# Minibinder substitutions against a Photobacterium DUF4258 domain-containing protein

Target, the DUF4258 domain-containing protein: MYLSKHVQQRMIERGLTINDIDLAIKYGLIVKNKSREDNVVTFERNGIYVIATNGWEPSVITAFVKEYY

Starting minibinder: GVEIIRVRNPLLENVSPKVEKKLKNLPSFTKKKTKKFGDKTVTLTYIKDKGTFELSIEVPVSDFSESERLKLKDEAVSEINFARAKFEMSLENQ

Backbone model:
Amino acid sequence: MYLSKHVQQRMIERGLTINDIDLAIKYGLIVKNKSREDNVVTFERNGIYVIATNGWEPSVITAFVKEYY
Amino acid sequence: GVEIIRVRNPLLENVSPKVEKKLKNLPSFTKKKTKKFGDKTVTLTYIKDKGTFELSIEVPVSDFSESERLKLKDEAVSEINFARAKFEMSLENQ
Repeated sequence: MYLSKHVQQRMIERGLTINDIDLAIKYGLIVKNKSREDNVVTFERNGIYVIATNGWEPSVITAFVKEYY
Repeated sequence: GVEIIRVRNPLLENVSPKVEKKLKNLPSFTKKKTKKFGDKTVTLTYIKDKGTFELSIEVPVSDFSESERLKLKDEAVSEINFARAKFEMSLENQ
């Protein structure tokens, strides 16, 4: 799993751990109305959203927590 | 020996009625792809059956260390979830 320094900084700001990201990609539900782009998928697990590309050695585009609680 | 890594995901999870109908009418299939793993390659076998989407990797233990085999399993879990998502989304777009 690839995390740029920019994404890592946003994770700190949002209170997200590497484990949160990893579990969302592996076991999260697919957000079906998000992606029409080739290798981009949005995963949701426990209110955490991860947008990533490629399933093999995934690159994380961004991650955030659901704003409504 | 050979270790076989297998991971499975259900196909009908969180899909539209359009996709659900298409999945129920699709025959089973097998598709193979090669992927890079460091300086090595592995062959991924994708198997769609009724209600499941499976990924398997045949891993000769003489060619891959224990840590490499654990990493391959970890990558397989990520890959099957992506591959299922892309497959289901492709049916939505038909």

All structures and binding outcomes described here are computed predictions, not measurements.

## Round 1: p.Glu75Tyr + p.Glu79Gln

The p.Glu75Tyr + p.Glu79Gln variant is predicted to perform far worse than the parent sequence, here the starting design. In the parent, both glutamates sit on the binder's second helix and hydrogen-bond to the backbone of the target's Gly55–Trp56–Glu57 loop. The variant has no reliable pose, and the loss cannot be assigned to either substitution.

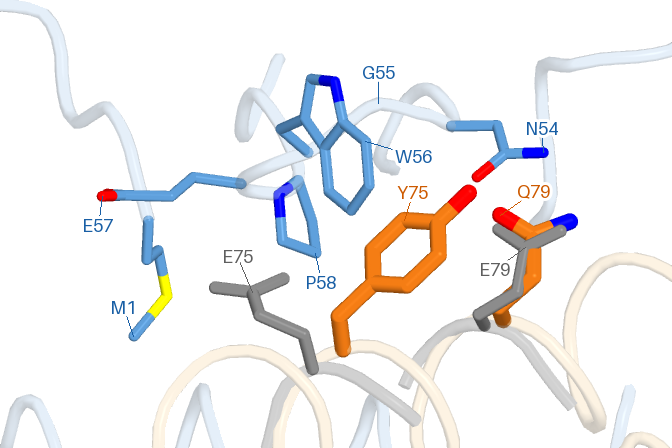
p.Glu75Tyr + p.Glu79Gln near target Gly55, Trp56 and Glu57, with old side chains gray, new ones orange and target residues blue. Only one of the repeated predictions is pictured each time, with dashes for its possible hydrogen bonds; the text follows the consensus of the predictions, so the two can differ.

## Round 2: p.Phe82Ser

There is reason to expect that p.Phe82Ser makes binding much weaker. Phe82, on the same helix, rests against target Asn39, Val41, Phe43 and the stretch from Ala52 to Gly55. With serine, no dependable complex emerges, probably because so small a side chain leaves this largely nonpolar patch uncovered.

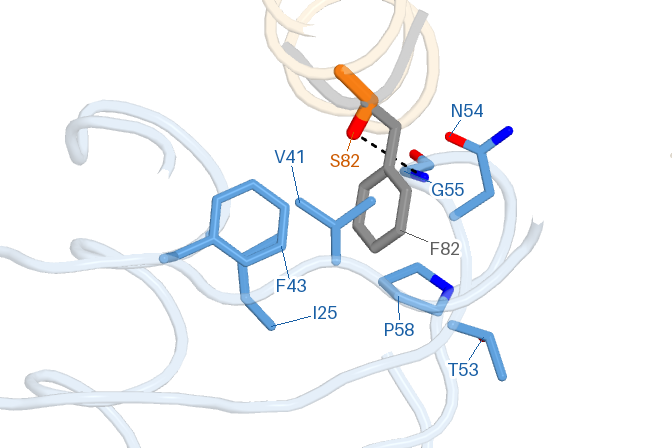
p.Phe82Ser beside target Val41, Phe43, Thr53 and Asn54.

## Round 3: p.Lys73Gly + p.Val77Ile

The binder with p.Lys73Gly + p.Val77Ile is predicted to outbind the parent sequence, and it becomes the new parent. Position 73 makes no lasting contact before or after. Ile77 lies against target Lys26 and Tyr27, as valine does. Its extra carbon may fit them more snugly, but neither substitution is tested alone.

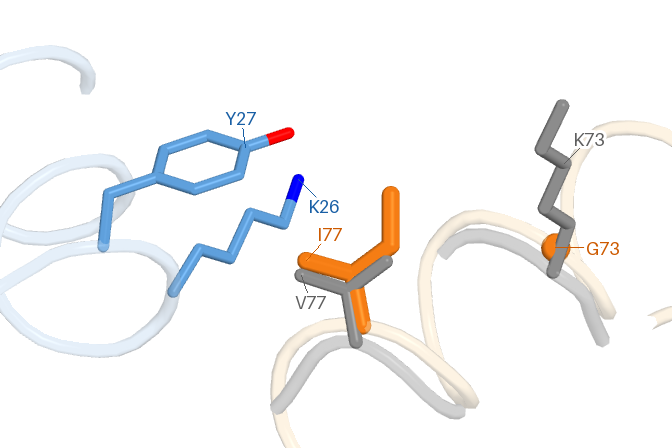
p.Lys73Gly + p.Val77Ile with target Lys26 and Tyr27.

## Round 4: p.Glu75Met + p.Glu79Ile

With p.Glu75Met + p.Glu79Ile, the binder is expected to bind less tightly, so the parent stays. Both new side chains still touch target Trp56, but these positions lose their hydrogen bonds to the Gly55–Glu57 backbone. A new salt bridge from binder Lys71 to target Glu57 apparently does not compensate. The loop seems to need polar partners as well as packing.

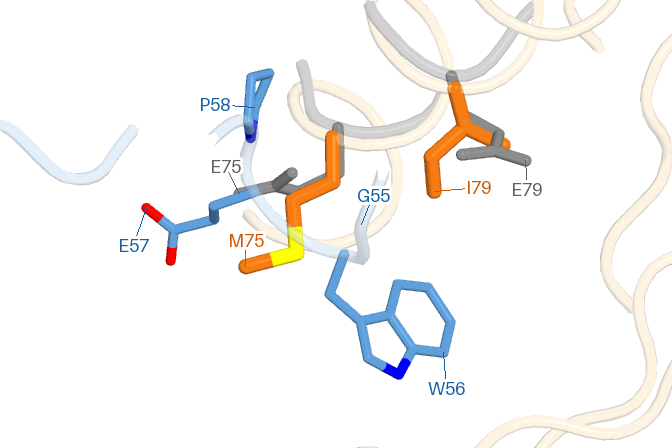
p.Glu75Met + p.Glu79Ile beside target Gly55, Trp56 and Glu57.

## Round 5: p.Asn81Met + p.Phe82Ser

Against the target, the p.Asn81Met + p.Phe82Ser variant is predicted to fare far worse than the parent, and its placement is uncertain. Binder Asn81 hydrogen-bonds to the backbone of target Ile25, Lys26 and Gly28, at the end of a helix, a role methionine is poorly suited to. Ser82 is already damaging alone, however, so the cost of Met81 is unknown.

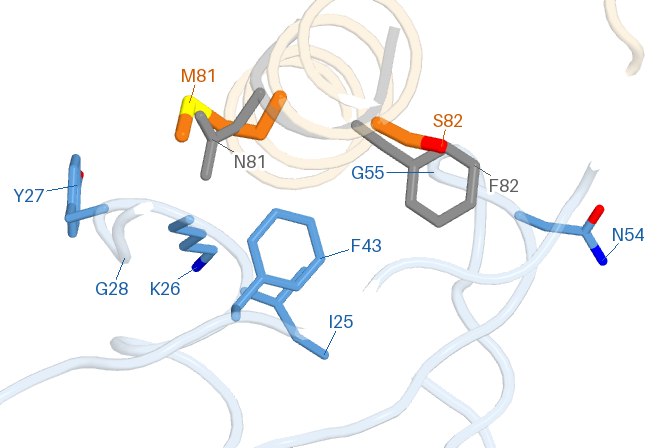
p.Asn81Met + p.Phe82Ser overlaid on the parent pose, near target Ile25, Lys26, Gly28 and Phe43.

## Round 6: p.Glu75Lys + p.Ala76Leu

There is reason to expect that p.Glu75Lys + p.Ala76Leu strengthens binding, and both substitutions are carried forward. Glu75 places a negative charge beside target Glu57. Lys75 instead forms a salt bridge with it, while packing against Trp56 and hydrogen-bonding to that residue's backbone. Leu76, like the alanine, only grazes Trp56. The charge reversal is a plausible cause, though it is not isolated.

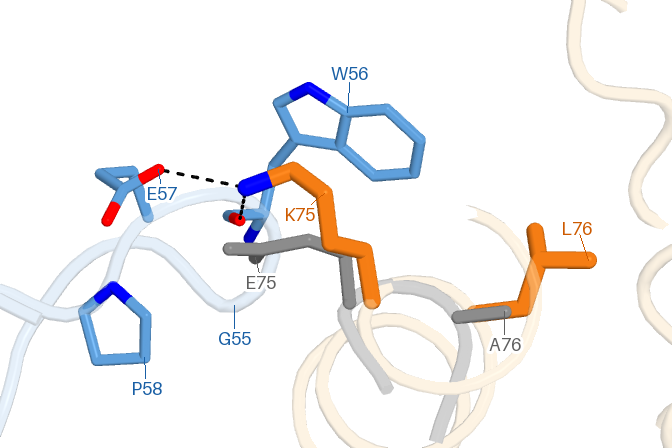
p.Glu75Lys + p.Ala76Leu beside target Trp56 and Glu57.

## Round 7: p.Lys75His

The binder with p.Lys75His is predicted to underperform the parent sequence. Histidine keeps the packing and backbone hydrogen bond at target Trp56, but it touches Glu57 without a salt bridge. Being shorter and mostly uncharged, it is probably a poorer partner for that carboxylate.

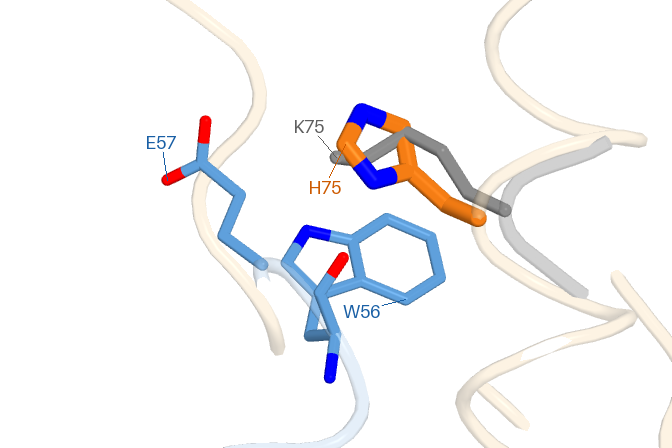
p.Lys75His with target Trp56 and Glu57.

## Round 8: p.Ser78Tyr + p.Met89Leu

With p.Ser78Tyr + p.Met89Leu, the binder is expected to bind less tightly. Ser78, in the middle of the helix, hydrogen-bonds to the backbone of target Gly55. Tyr78 instead bonds to target Asp22 and rests on Ile25, Lys26 and Pro58, while binder Glu79 loses its hold on Gly55. Position 89 is marginal either way. The bulky ring may gain its contacts by displacing better ones.

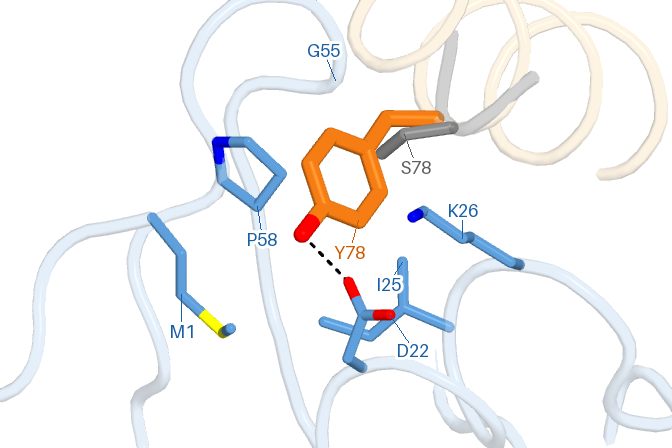
p.Ser78Tyr among target Asp22, Ile25, Lys26, Gly55 and Pro58.

## Round 9: p.Ala85Trp + p.Glu92Gln

The p.Ala85Trp + p.Glu92Gln variant is predicted to perform far worse than the parent. Ala85 sits against target Ile30 and Val41. Tryptophan keeps those contacts and reaches Lys32 and the Val40 backbone, but Gln92 gives up the glutamate's salt bridge to target Lys32. Binder Asn81 also loses its bond to target Gly28. Crowding, the lost charge or both could be responsible.

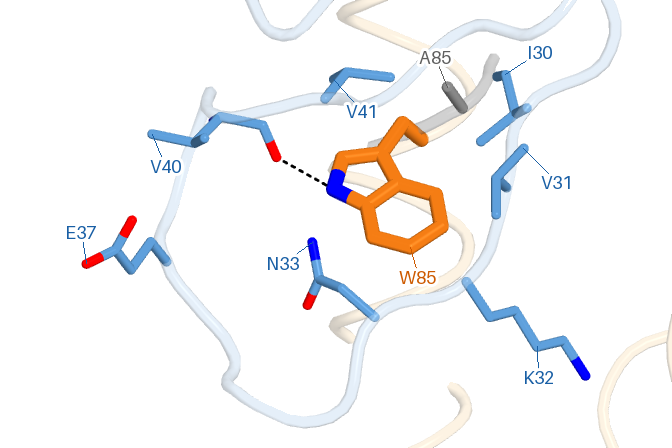
p.Ala85Trp beside target Ile30, Lys32, Val40 and Val41.

## Round 10: p.Phe82Val + p.Glu92Tyr

There is reason to expect that p.Phe82Val + p.Glu92Tyr greatly weakens binding, and no trustworthy pose is found. Valine is hydrophobic but probably too short to span the target surface from Val41 to Gly55 as the ring does. Tyr92 also cannot form a salt bridge with target Lys32, so the two effects are entangled.

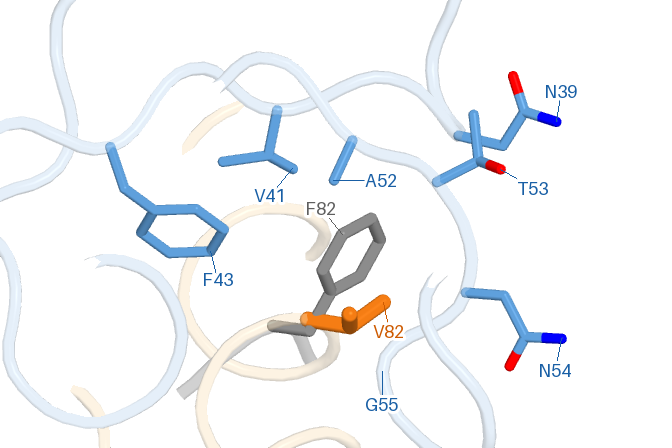
p.Phe82Val overlaid on the parent pose, with target Val41, Phe43 and Ala52 to Gly55.

## Round 11: p.Glu79Asp

The binder with p.Glu79Asp is predicted to roughly match the parent sequence, which is retained. Aspartate loses contact with target Gly55 but keeps the packing and backbone hydrogen bond at Trp56. Binder Phe37 and Leu76 also settle against Trp56, perhaps offsetting the loss. A shorter acid appears sufficient here.

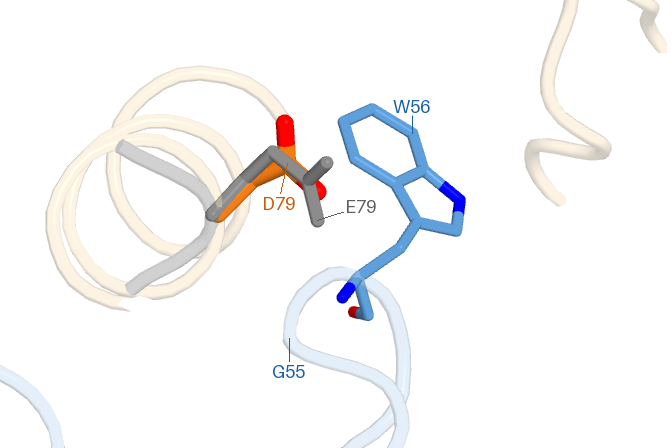
p.Glu79Asp with target Gly55 and Trp56.

## Round 12: p.Lys75Leu + p.Phe82Tyr

With p.Lys75Leu + p.Phe82Tyr, the binder is expected to bind far less tightly, and it has no well-defined pose. Leucine cannot reproduce Lys75's salt bridge to target Glu57, while tyrosine adds a hydroxyl to the ring lying on target Val41 and Phe43. This round alone cannot separate the two.

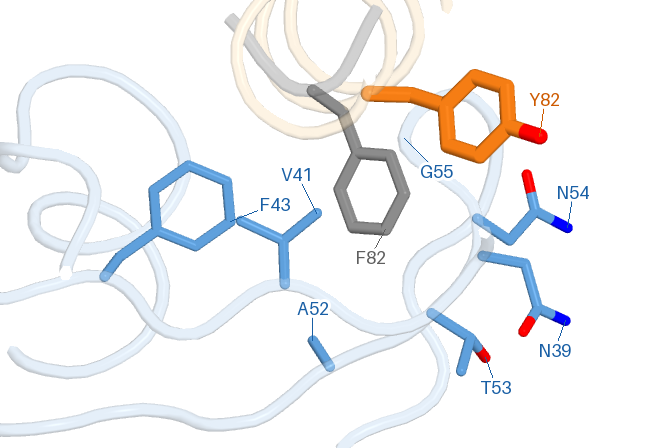
p.Phe82Tyr overlaid on the parent pose, with target Asn39, Val41, Phe43 and Asn54.

## Round 13: p.Lys75Phe + p.Glu79Ile

Against the target, the p.Lys75Phe + p.Glu79Ile variant is predicted to do far worse than the parent, with no reliable placement. Two charged residues that hydrogen-bond to the target's Gly55–Glu57 loop become nonpolar. As in round 4, hydrophobic side chains seem to be poor replacements, even beside a tryptophan.

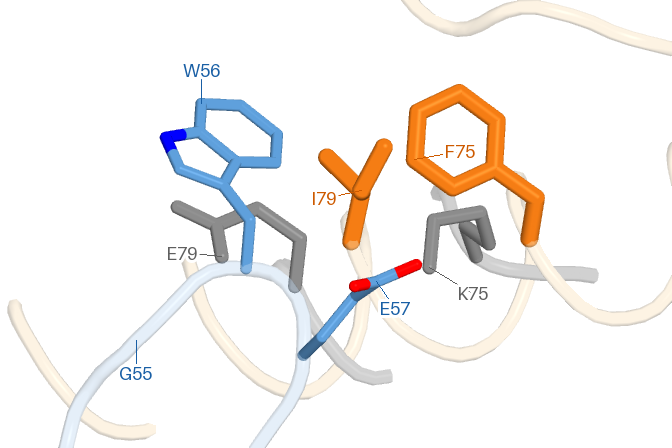
p.Lys75Phe + p.Glu79Ile near target Gly55, Trp56 and Glu57.

## Round 14: p.Glu79Lys + p.Met89Gln

There is reason to expect that p.Glu79Lys + p.Met89Gln makes binding much weaker. Lys79 only brushes the target loop that glutamate grips, and binder Lys75 and Ser78 lose their backbone hydrogen bonds to Trp56 and Gly55. Gln89 gives up only faint contacts. The likelier culprit is lysine, which cannot accept hydrogen bonds through its side chain as an acid can.

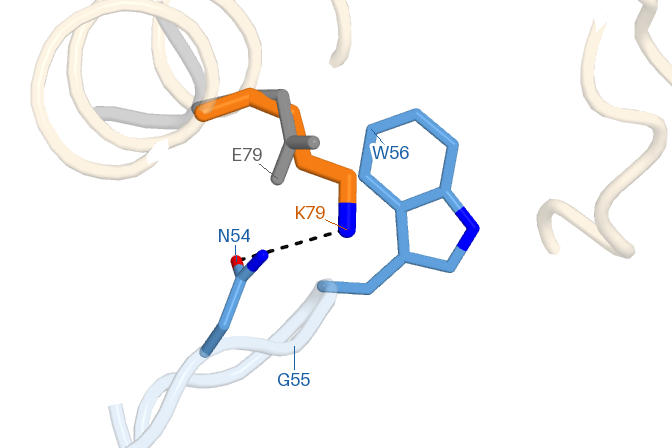
p.Glu79Lys near target Asn54, Gly55 and Trp56.

## Round 15: p.Lys36Ile + p.Ile77Trp

The binder with p.Lys36Ile + p.Ile77Trp is predicted to fall far short of the parent sequence. Position 36, on the binder's second strand, keeps its main-chain hydrogen bond to target Trp56, and Trp77 still rests on target Lys26 and Tyr27. These unchanged contacts do not explain the drop.

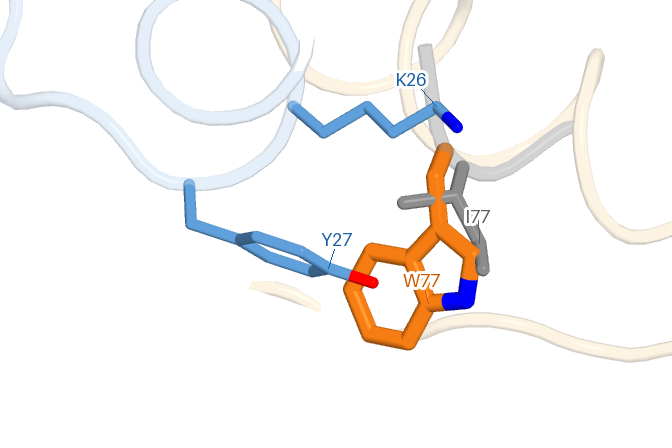
p.Ile77Trp with target Lys26 and Tyr27.

## Round 16: p.Ala85Phe + p.Glu88Asp

With p.Ala85Phe + p.Glu88Asp, the binder is expected to bind far less tightly, and its pose is unresolved. Binder Glu88 only skims target Ile30, whereas Ala85 lies directly against Ile30 and Val41. A ring may be too large there, although the aspartate could also contribute.

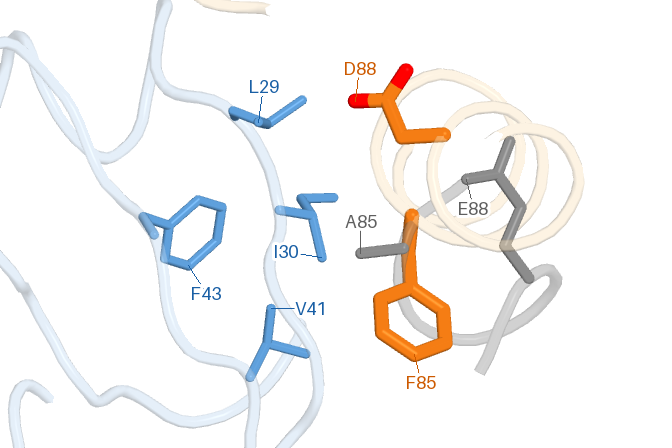
p.Ala85Phe + p.Glu88Asp near target Ile30, Val41 and Phe43.

## Round 17: p.Lys35Leu

The p.Lys35Leu variant is predicted to perform far worse than the parent, with no convincing complex. Lys35, on the binder's second strand, packs against target Trp56. A long, flexible, positively charged side chain can lie favorably along an indole ring, and branched, neutral leucine presumably cannot fill that role.

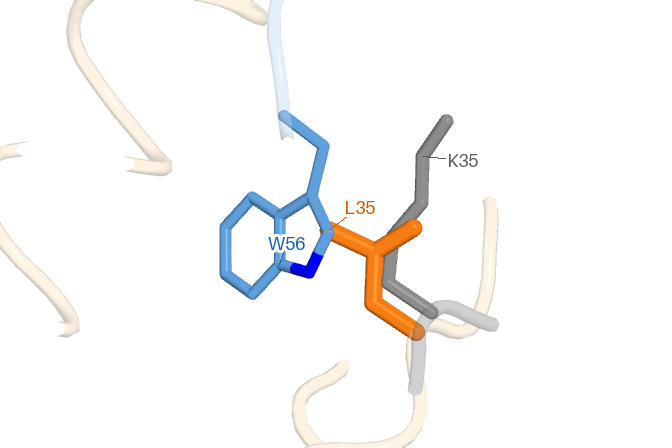
p.Lys35Leu overlaid on the parent pose, with target Trp56.

## Round 18: p.Phe82Tyr

There is reason to expect that p.Phe82Tyr makes binding stronger, and it joins the parent sequence. Tyrosine keeps nearly all of phenylalanine's packing and adds hydrogen bonds to the backbone of target Asn39 and Asn54. Binder Phe37 and Leu76 also close in on target Trp56. The hydroxyl probably satisfies the polar rim of the patch. Round 12 starts from the same parent, so its predicted loss now points to Leu75.

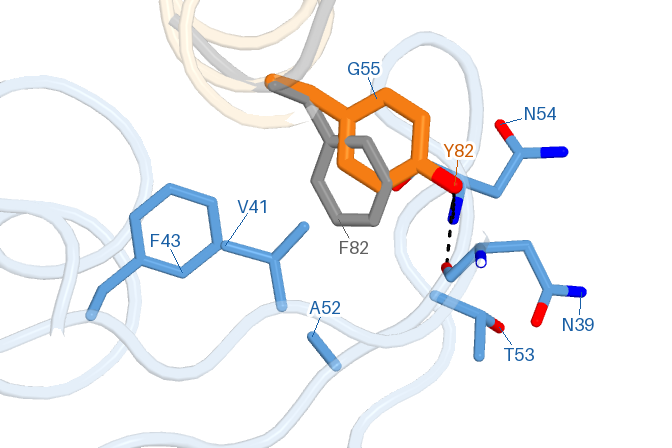
p.Phe82Tyr among target Asn39, Val41, Phe43 and Asn54.

## Round 19: p.Ser16Asn + p.Ala85Phe

The binder with p.Ser16Asn + p.Ala85Phe is predicted to underperform the parent by a wide margin. Position 16, in a binder loop, loses only a glancing contact with target Lys32. Phe85 touches target Ile30 and Val41 just as alanine does, while binder Glu79 stops packing on target Gly55. The ring may wedge the helix outward, though its effect is not isolated.

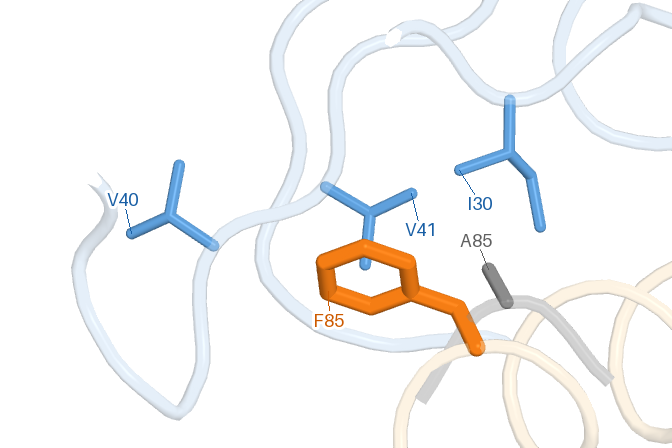
p.Ala85Phe with target Ile30, Val40 and Val41.

## p.Lys73Gly + p.Glu75Lys + p.Ala76Leu + p.Val77Ile + p.Phe82Tyr

The best design overall combines the substitutions from rounds 3, 6 and 18. It is predicted to bind far better than the starting design, and its interface is modelled with confidence.

Final sequence: GVEIIRVRNPLLENVSPKVEKKLKNLPSFTKKKTKKFGDKTVTLTYIKDKGTFELSIEVPVSDFSESERLKLGDKLISEINYARAKFEMSLENQ

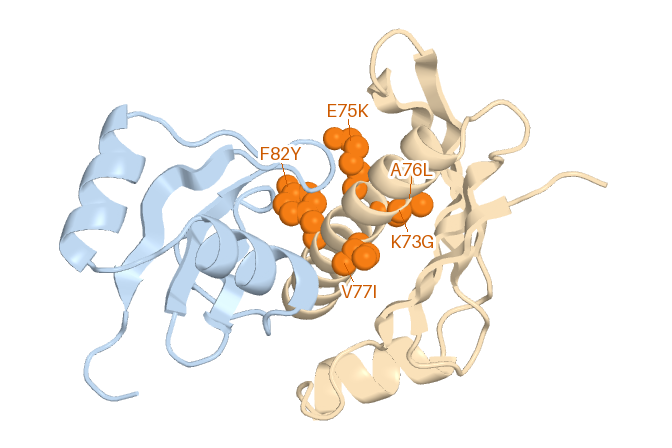
The final complex, with the target pale blue, the binder pale orange and side chains that differ from the start as orange spheres.

The predictions favor a binder that surrounds target Trp56 and lays a helix across the neighboring surface. Binder Lys35, Phe37, Val42, Leu44, Leu72 and Leu76 pack around the tryptophan, and the Lys36 main chain hydrogen-bonds to it. Along the same target loop, the preferred residues are polar: lysine at 75 to pair with Glu57, a small serine at 78, and glutamate or aspartate at 79.

Position 82 favors an aromatic ring over target Val41 and Phe43, ideally tyrosine with its extra backbone hydrogen bonds. Isoleucine suits position 77, against target Lys26 and Tyr27, and Asn81 bonds to the backbone nearby. Binder Asp74 and Glu92 add salt bridges to target Lys26 and Lys32.

The predictions disfavor small side chains at 82, leucine at 35, histidine or nonpolar residues at 75, and isoleucine or lysine at 79. Large rings at 77, 78 and 85 also accompany predicted losses. Apart from Ser82, Leu35, His75 and Leu75, these warnings rest on paired substitutions that cannot be separated.